# Design review: an antibody Fv against an excisionase family DNA binding protein

Target, an excisionase family DNA binding protein from Betaproteobacteria: MNIELTAAIVRALEIHAARHPRPAHVTITQAAEMLELSRNTVGKMVRHGTFKLNRCGLIPIEQVDAALQPV

Starting Fv, with heavy (HC) and light (LC) chains each numbered sequentially: VH: EVKLEESGAELVRPGASVTLSCAASGYTFTKQRVHWVKQPPVGGLEWIGTLNLEWYRLAYNQNFKGRATLTADKSSSTAYMELRSLTSEDSAVYYCTRSQYDSDDSDGKFRIDYWGQGTSVTVSS VL: DIQMTQSPSSLSASLGGKVTITCQSSQDIADEIGWYQHKPGKGPRLLIHYASDRNPDIPSRFSGSGSGRDYSFSISNLEPEDTATYYCLQRLVWPSTFGAGTKLELK

Backbone model:
């Protein structure tokens, strides 16, 4: 199993993403699901300033994406 | 009933590749999050990688990056892991497991709650 | 990677007794820790998640506590089926990491 299977996997993920675009802003619950952390943990991250809510009480998705990056 | 059924034992040569499978049943495909864990004969458990189709996340432990590939087939609810360039150090039991978000819990907690029975891989010279 | 220092490495205990196992993380893990029971030939079994919350159908004699970097797991009223290896697992920082495990045997 090699380059052709890996390319097929990447293409399948890209096709799925095109059909189900990610929202520009997410709730604390959605961020917790994306990060695979408890909602309480994400709530602490908001209180500590790791995530900053917009005026609608939502987290811009780029902040969640930044938290998913490897250290 | 949630069930993760792993493929059978593998005996392979050094330098070869192996593909392990993990068939899921008893829960909906739209929440597929599958993780793979290595248990060597001596030593502790080691996380290999994570596949989350719901949020389009693939992540690999640095120790396995470039040698492991995680995939899934949504129609059969089956996850796969390919390990390439095998050595004797890859001889181990490999588990698949899932994580779930407990929507009934007011705290919204994630759990890694159900594990497959493990697949033994033996790399012999 | 977050290092999880689990102790002791092994325990021997009497039926009806109590044991305590500890895990110390190399950094604050914000209660994102689980405790697992592992018996030969089976996959690990989740007992405690989020530091202190029992998984469904887990008896109350299993308990967890701690915060920050210091976490404890206890089994009271020990029964023969509690003979197993126990692991802590942190989930805050990828890659998730396990403690080295504690082998528990009942006399």
């Amino acid at each position: 199993m090699n380059i052709e299977l890996t390319a097929a996997i990447v293409r399948a993920l890209e096709i799925h993403a095109a059909r189900h675009p990610r929202p520009a802003h997410v709730t604390i619950t959605q961020a917790a699901e994306m990060l695979e952390l408890s909602r309480n943990t994400v709530g602490k991250m908001v209180r500590h300033g790791t995530f900053k809510l917009n005026r609608c009480g939502l987290i811009p998705i780029e902040q969640v994406d930044a938290a998913l990056q490897p250290v | 009933e949630v069930k993760l059924e792993e493929s059978g034992a593998e005996l392979v040569r050094p330098g070869a590749s192996v593909t392990l499978s993990c068939a899921a049943s008893g829960y909906t495909f739209t929440k597929q999050r599958v993780h793979w864990v290595k248990q060597p004969p001596v030593g502790g458990l080691e996380w290999i990688g994570t596949l989350n189709l719901e949020w389009y996340r693939l992540a690999y432990n640095q120790n396995f990056k470039g040698r492991a590939t995680l995939t899934a087939d949504k129609s059969s609810s089956t996850a796969y892991m390919e390990l390439r360039s095998l050595t004797s150090e890859d001889s181990a039991v490999y588990y698949c497991t899932r994580s779930q978000y407990d929507s009934d819990d007011s705290d919204g907690k994630f759990r890694i709650d159900y594990w497959g029975q493990g697949t033994s891989v033996t790399v012999s010279s | 990677d977050i290092q999880m220092t689990q102790s002791p490495s092994s325990l021997s205990a009497s039926l009806g007794g109590k044991v305590t196992i500890t895990c110390q993380s190399s950094q604050d893990i914000a209660d994102e820790i689980g405790w697992y029971q592992h018996k030969p030939g089976k996959g690990p079994r989740l007992l405690i998640h989020y530091a202190s919350d029992r998984n469904p159908d887990i008896p109350s004699r299993f308990s967890g506590s701690g915060s920050g970097r210091d976490y404890s797991f206890s089994i009271s009223n020990l029964e023969p089926e509690d003979t197993a290896t126990y692991y802590c697992l942190q989930r805050l920082v990828w890659p998730s990491t396990f403690g080295a495990g504690t082998k528990l045997e009942l006399k």

All structures and binding effects described here were predicted by computation, and none was measured.

## Contacts around target His16 and Glu33 to Thr41

Step 1, HC Tyr56Glu + HC Arg57Met + HC Phe110Tyr, left predicted affinity about the same. In the starting design, HC Tyr56 had lain against target His16 and Ala17, hydrogen bonding to the histidine. HC Arg57 had rested on target Leu68, and HC Phe110 on target Glu36 and Leu37. The variant could not be placed reliably on the target, so its contacts were unknown, and the starting design was kept.

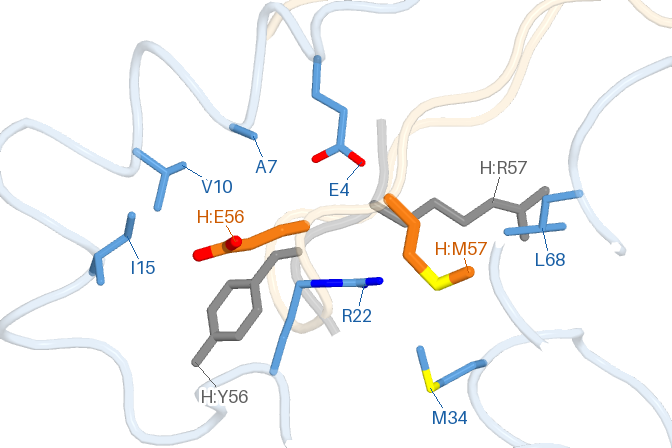
HC Tyr56Glu + HC Arg57Met are shown with target Ile15, Arg22, Met34 and Leu68, with old side chains in gray, new ones in orange and target residues in blue. These views use one predicted model apiece and draw its polar contacts as dashes; the text counts only contacts that most of the models share.

In step 2, HC Ile112Leu + LC Arg91Val + LC Leu92Gly were predicted to impair binding. LC Arg91 had formed a salt bridge with target Glu36 and hydrogen bonded to its backbone, while LC Leu92 had touched target Leu37. HC Ile112 had no stable contact. Valine cannot supply arginine's polar interactions and glycine has no side chain to pack, so either loss may have mattered, although the variant's pose was uncertain.

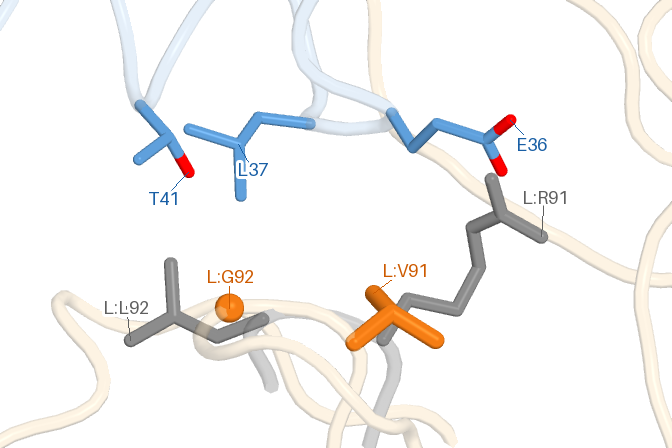
LC Arg91Val + LC Leu92Gly are shown with target Glu36, Leu37 and Thr41.

Step 3 introduced HC Leu53Val + HC Glu54Gly + HC Gly108Glu, and predicted affinity decreased. HC Leu53 had made no lasting contact, HC Glu54 had sat near the like charge of target Glu33, and HC Gly108 had shared a backbone hydrogen bond with target Arg39. Any relief of charge repulsion was apparently outweighed, but without a dependable pose the cause stayed unclear.

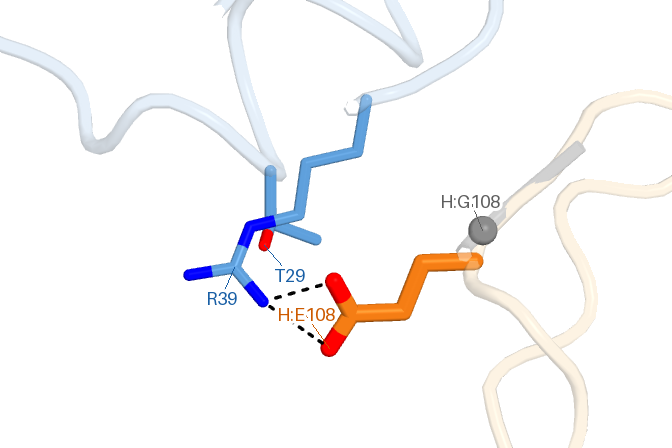
HC Gly108Glu is shown with target Thr29 and Arg39.

With HC Tyr56Glu + HC Phe110Tyr + LC Arg91Leu, the step 4 variant was predicted to bind more weakly. Its contacts could not be assigned, but both HC mutations had appeared in step 1 without a net penalty. That cast suspicion on LC Arg91Leu, which removed a positive partner of target Glu36, though the comparison did not isolate it.

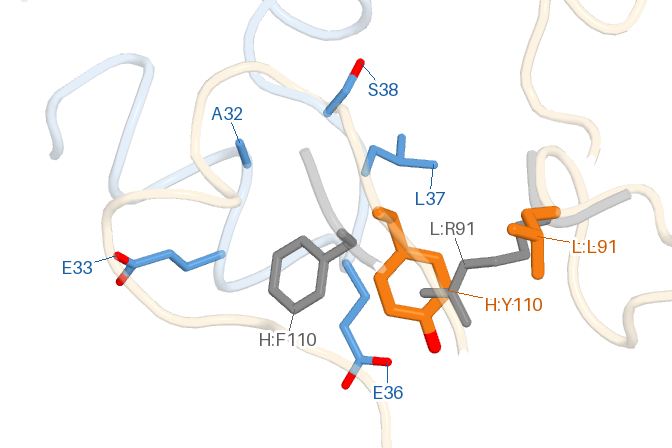
HC Phe110Tyr + LC Arg91Leu are overlaid on the earlier design's pose, with target Ala32, Glu33, Glu36, Leu37 and Ser38.

Step 5 made the single mutation LC Leu92His, and the modelled interface deteriorated. Leucine had offered a nonpolar contact to target Leu37. The more polar, rigid histidine may have suited that neighbour less well, though no trustworthy pose showed where it went.

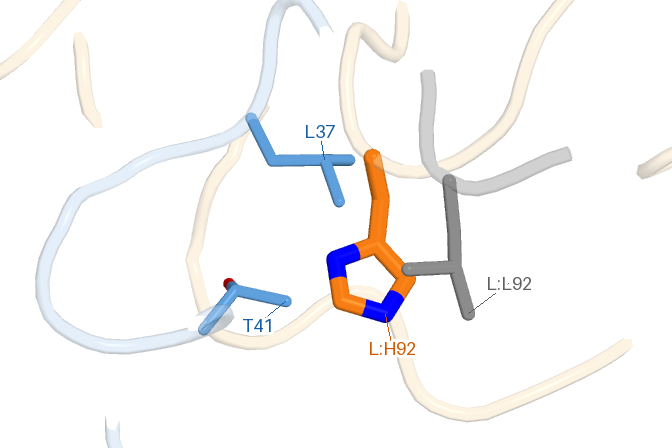
LC Leu92His is shown with target Leu37 and Thr41.

HC Lys31Arg + HC Asn52Lys + LC Glu32Asn, in step 6, decreased predicted affinity. HC Lys31 had no regular partner, and HC Asn52 had only grazed target Glu33 and Glu36. LC Glu32, however, had packed against target Leu37 and Thr41 and hydrogen bonded to Ser38 and Thr41. A shorter, neutral asparagine might not sustain that network, but the new geometry was unresolved.

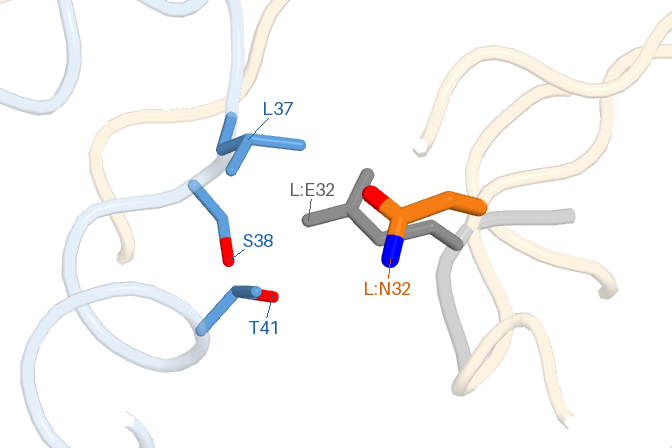
LC Glu32Asn is shown with target Leu37, Ser38 and Thr41.

Step 7, LC Ala30Glu + LC Glu32Tyr + LC Leu92Met, was predicted to impair binding. LC Ala30 had lain at the fringe, by target Thr41 and Lys44, and LC Leu92 against target Leu37. Tyrosine at LC 32 put a bulky ring in place of a carboxylate suited to the hydroxyls of target Ser38 and Thr41. This was a plausible cause, with no reliable pose to confirm it.

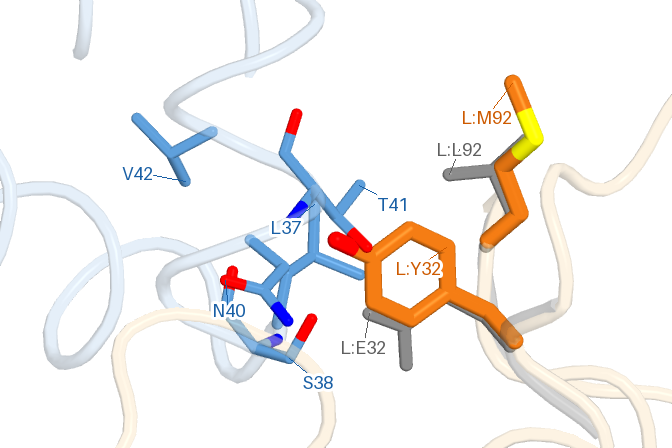
LC Glu32Tyr + LC Leu92Met are overlaid on the earlier design's pose, with target Leu37, Ser38, Asn40, Thr41 and Val42.

In step 8, HC Asn52Tyr + HC Tyr101Asn + HC Phe110Met lowered predicted affinity. The mutations enlarged a marginal contact at HC 52 and removed the rings that had covered target Thr29 and Glu33 (HC Tyr101) and target Glu36 and Leu37 (HC Phe110). Crowding or lost packing could have been responsible, but the variant's placement was uncertain. The starting design remained the best design so far.

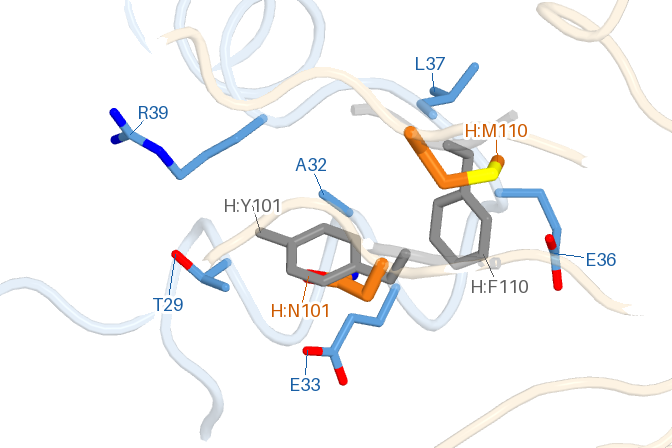
HC Tyr101Asn + HC Phe110Met are shown with target Thr29, Ala32, Glu33, Glu36, Leu37 and Arg39.

## CDR-H3 and the target loop around Glu36

Step 9 changed only HC Gly108Ile, and predicted affinity increased. Glycine's backbone hydrogen bond to target Arg39 gave way to isoleucine packing against target Thr29 and Arg39, which suggested room for a nonpolar side chain there. Elsewhere, HC Trp55 reached target Val26, and HC Arg57 gained a salt bridge with target Asp65 while approaching the like charge of target Arg22. The mutation was carried forward.

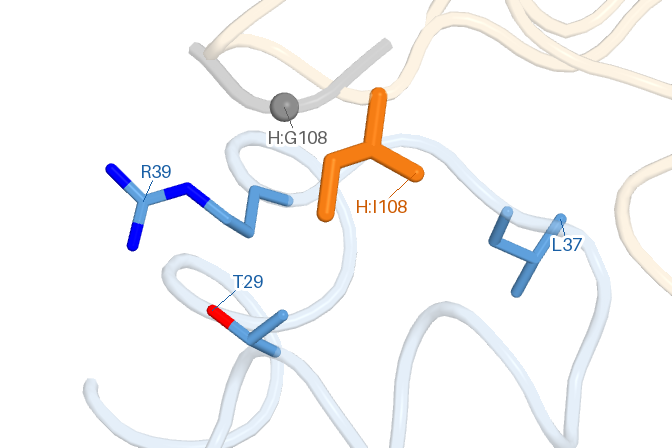
HC Gly108Ile is shown with target Thr29, Leu37 and Arg39.

Step 10 added HC Thr50Arg + HC Asp107Asn + LC Ser96Arg, and the modelled interface improved. HC Thr50 had scarcely reached target Glu36, whereas arginine packed against it, formed a salt bridge with it and hydrogen bonded to the backbone of target Met34. LC Arg96 bonded to the backbone of target Leu35 and Glu36, where serine had made no stable contact. HC Asn107 kept its position's main-chain bond to target Arg39, added bonds to the backbone of target Arg39 and Asn40, and lay against Asn40.

HC Ile108 also shifted from target Thr29 to Ala32 and Ser38, and HC Trp55 exchanged its contact with target Val26 for a hydrogen bond to Glu33. Long hydrogen bond donors probably suited the target's acidic side chain and backbone carbonyls, but no single mutation could be credited. All three were kept.

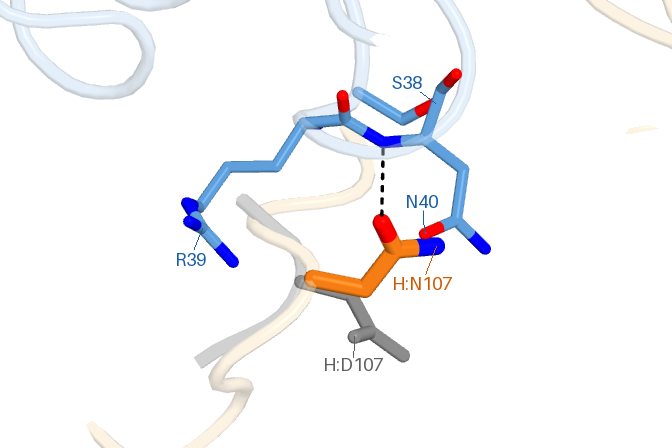
HC Asp107Asn is shown with target Ser38, Arg39 and Asn40.

## CDR-H2, CDR-L3 and their neighbours

Step 11, HC Glu54Arg + LC Leu92His + LC Val93Leu, was predicted to impair binding severely. Arginine at HC 54 removed the like charge beside target Glu33 but only brushed that residue, forming no salt bridge. LC His92, like the leucine by this stage, hardly touched target Leu37 and Thr41, and LC Leu93 made a new, faint contact with target Leu37. HC Tyr56 lost its packing against target His20, while LC Trp94 gained a bond to the backbone of target Leu35. These modest changes did not explain so large a decline.

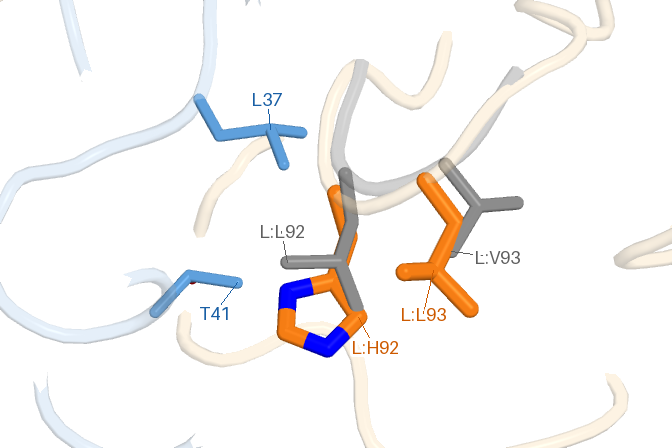
LC Leu92His + LC Val93Leu are shown with target Leu37 and Thr41, with the old binder overlaid on the new pose.

The step 12 variant, HC Arg57Met + HC Tyr101Lys + LC Val93Leu, was predicted to bind more tightly. Methionine at HC 57 gave up the salt bridge to target Asp65, but removed the like charge beside target Arg22 and settled against Arg22, Met34 and Leu68. At HC 101, tyrosine's hydrogen bond to target Glu33 became a lysine salt bridge. Neither residue at LC 93 held a steady contact.

HC Ile108 regained the backbone bond to target Arg39, and HC Trp55 gained target Arg22 while leaving Gln30. HC Asn52 and HC Trp55 both lost hydrogen bonds to target Glu33. Better charge matching was a reasonable explanation, although the mutations were not separated. This variant became the best design so far.

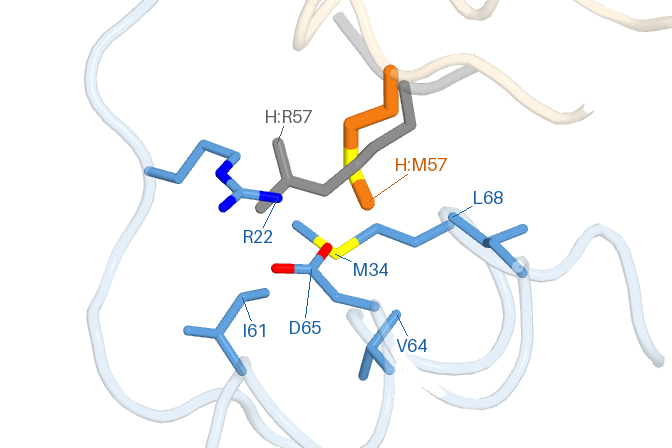
HC Arg57Met is shown with target Arg22, Met34, Ile61, Val64, Asp65 and Leu68.

With HC Trp55Tyr + LC Ala30Asp + LC Leu92His in step 13, predicted affinity decreased sharply. HC Trp55 had spanned target His20, Pro21, Arg22, Pro23 and Met34, while the smaller tyrosine covered only Arg22 and Met34. LC 30 stayed peripheral, moving from target Thr41 to Asn40. LC His92 packed against and hydrogen bonded to target Thr41, but LC Glu32 lost its hold on target Leu37 and the Ser38 backbone. Reduced aromatic coverage and the disturbed LC contacts may together have outweighed the gains.

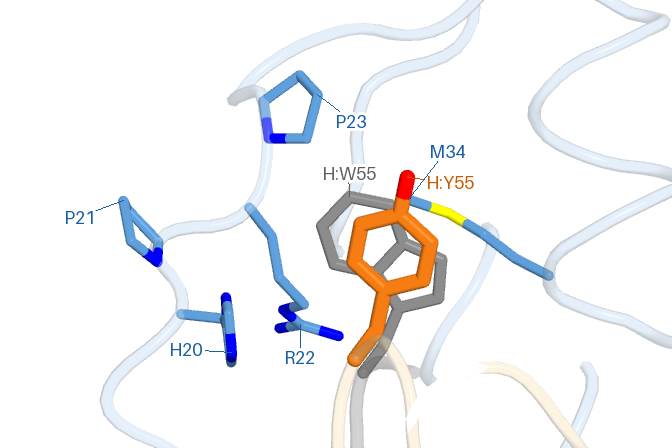
HC Trp55Tyr is shown with target His20, Pro21, Arg22, Pro23 and Met34.

Step 14 combined LC Ala30Asp + LC Leu92His + LC Trp94Leu, and the modelled interface deteriorated. LC Trp94 had lain across target Leu35, Glu36 and Leu68, whereas leucine merely skimmed Leu35, Leu37 and Leu68. LC Asp30 only grazed target Asn40 and Lys44. LC His92 again bonded to target Thr41 as LC Glu32 lost the same contacts, hinting that the two competed. New contacts from HC Arg33, HC His35 and HC Arg50 apparently did not compensate.

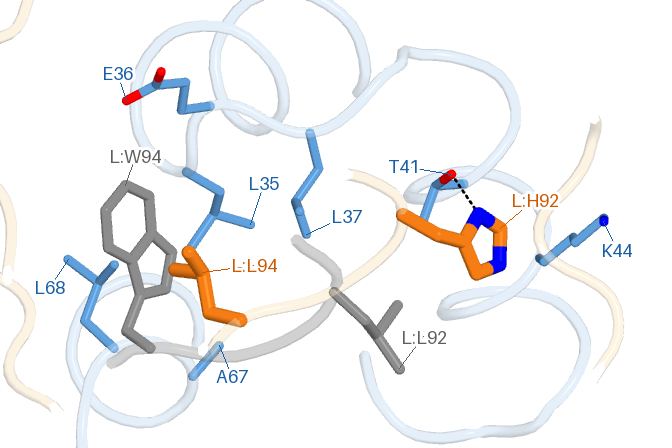
LC Leu92His + LC Trp94Leu are shown with target Leu35, Glu36, Leu37, Thr41 and Leu68.

In step 15, LC Leu92Met alone left predicted affinity essentially unchanged. Leucine had made only glancing contact with target Leu37 and Thr41, while methionine packed against target Thr41 and Met45. HC Ile108 also gained packing against target Arg39. The added contacts brought no clear benefit, so leucine stayed.

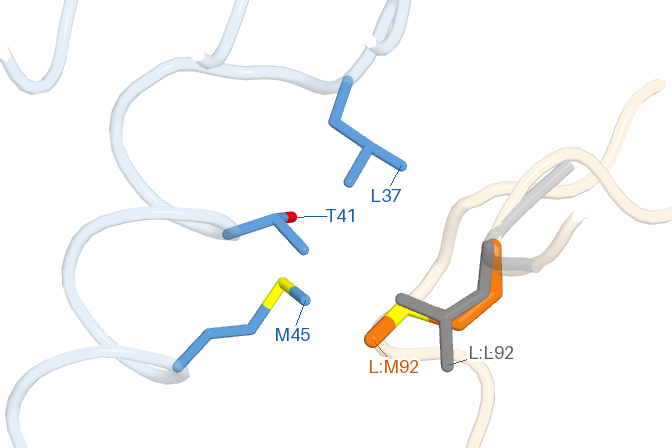
LC Leu92Met is shown with target Leu37, Thr41 and Met45.

Step 16, HC Glu54Arg + LC Asp31Gly + LC Trp94Leu, gave a variant predicted to bind far more weakly. HC Arg54 found no stable partner, although the glutamate had been close to target Glu33. LC 31 had no steady contact before or after. LC Leu94 kept target Leu68 but lost tryptophan's packing against target Leu35 and Glu36. That loss probably contributed, but the contacts did not fully account for the size of the drop.

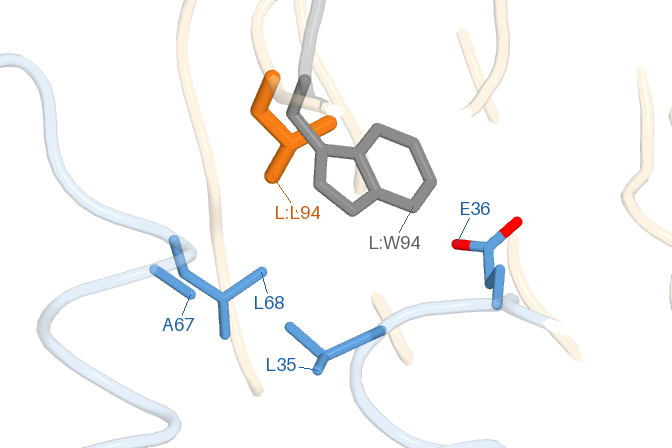
LC Trp94Leu is shown with target Leu35, Glu36, Ala67 and Leu68.

## The whole interface

The best design overall came from step 12 and carried HC Thr50Arg + HC Arg57Met + HC Tyr101Lys + HC Asp107Asn + HC Gly108Ile + LC Val93Leu + LC Ser96Arg. It was predicted to bind far more tightly than the starting design, and its interface was modelled with confidence.

Final sequence: VH: EVKLEESGAELVRPGASVTLSCAASGYTFTKQRVHWVKQPPVGGLEWIGRLNLEWYMLAYNQNFKGRATLTADKSSSTAYMELRSLTSEDSAVYYCTRSQKDSDDSNIKFRIDYWGQGTSVTVSS VL: DIQMTQSPSSLSASLGGKVTITCQSSQDIADEIGWYQHKPGKGPRLLIHYASDRNPDIPSRFSGSGSGRDYSFSISNLEPEDTATYYCLQRLLWPRTFGAGTKLELK

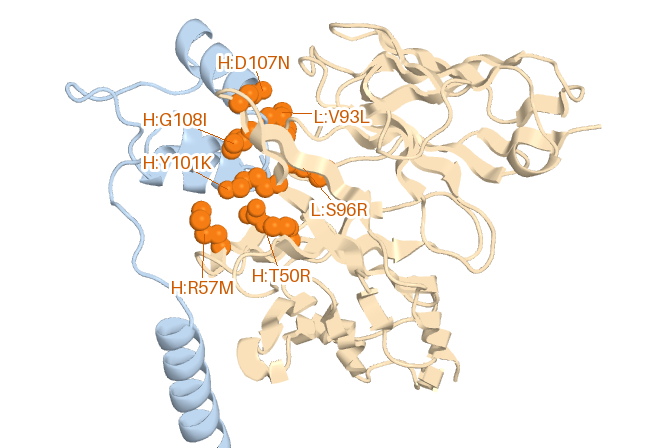
The final complex is shown with the target in pale blue, the binder in pale orange and side chains that differ from the start as orange spheres.

The predictions favored surrounding target Glu36 and the adjacent backbone with positive charges and hydrogen bond donors: arginine at HC 50, LC 91 and LC 96, supported by HC Arg33, HC His35 and HC Ser99. The favored design also paired HC Lys101 with target Glu33, HC Asn107 with the backbone of target Arg39, and LC Glu32 with target Ser38 and Thr41.

Around this polar centre, the models favored large aromatic and nonpolar side chains. These were HC Trp55 across target His20 to Pro23, LC Trp94 against target Leu35 and Leu68, HC Phe110 over target Ala32 and Leu37, and HC Met57 against target Met34 and Leu68. Isoleucine at HC 108 was the only improvement established by a single mutation.

The predictions argued against histidine at LC 92, where methionine was tolerated. With less certainty, because the mutations came in groups, they also argued against replacing LC Arg91 or LC Glu32, shrinking either tryptophan, and changing HC Glu54 to glycine or arginine, even though it faced a like charge on the target.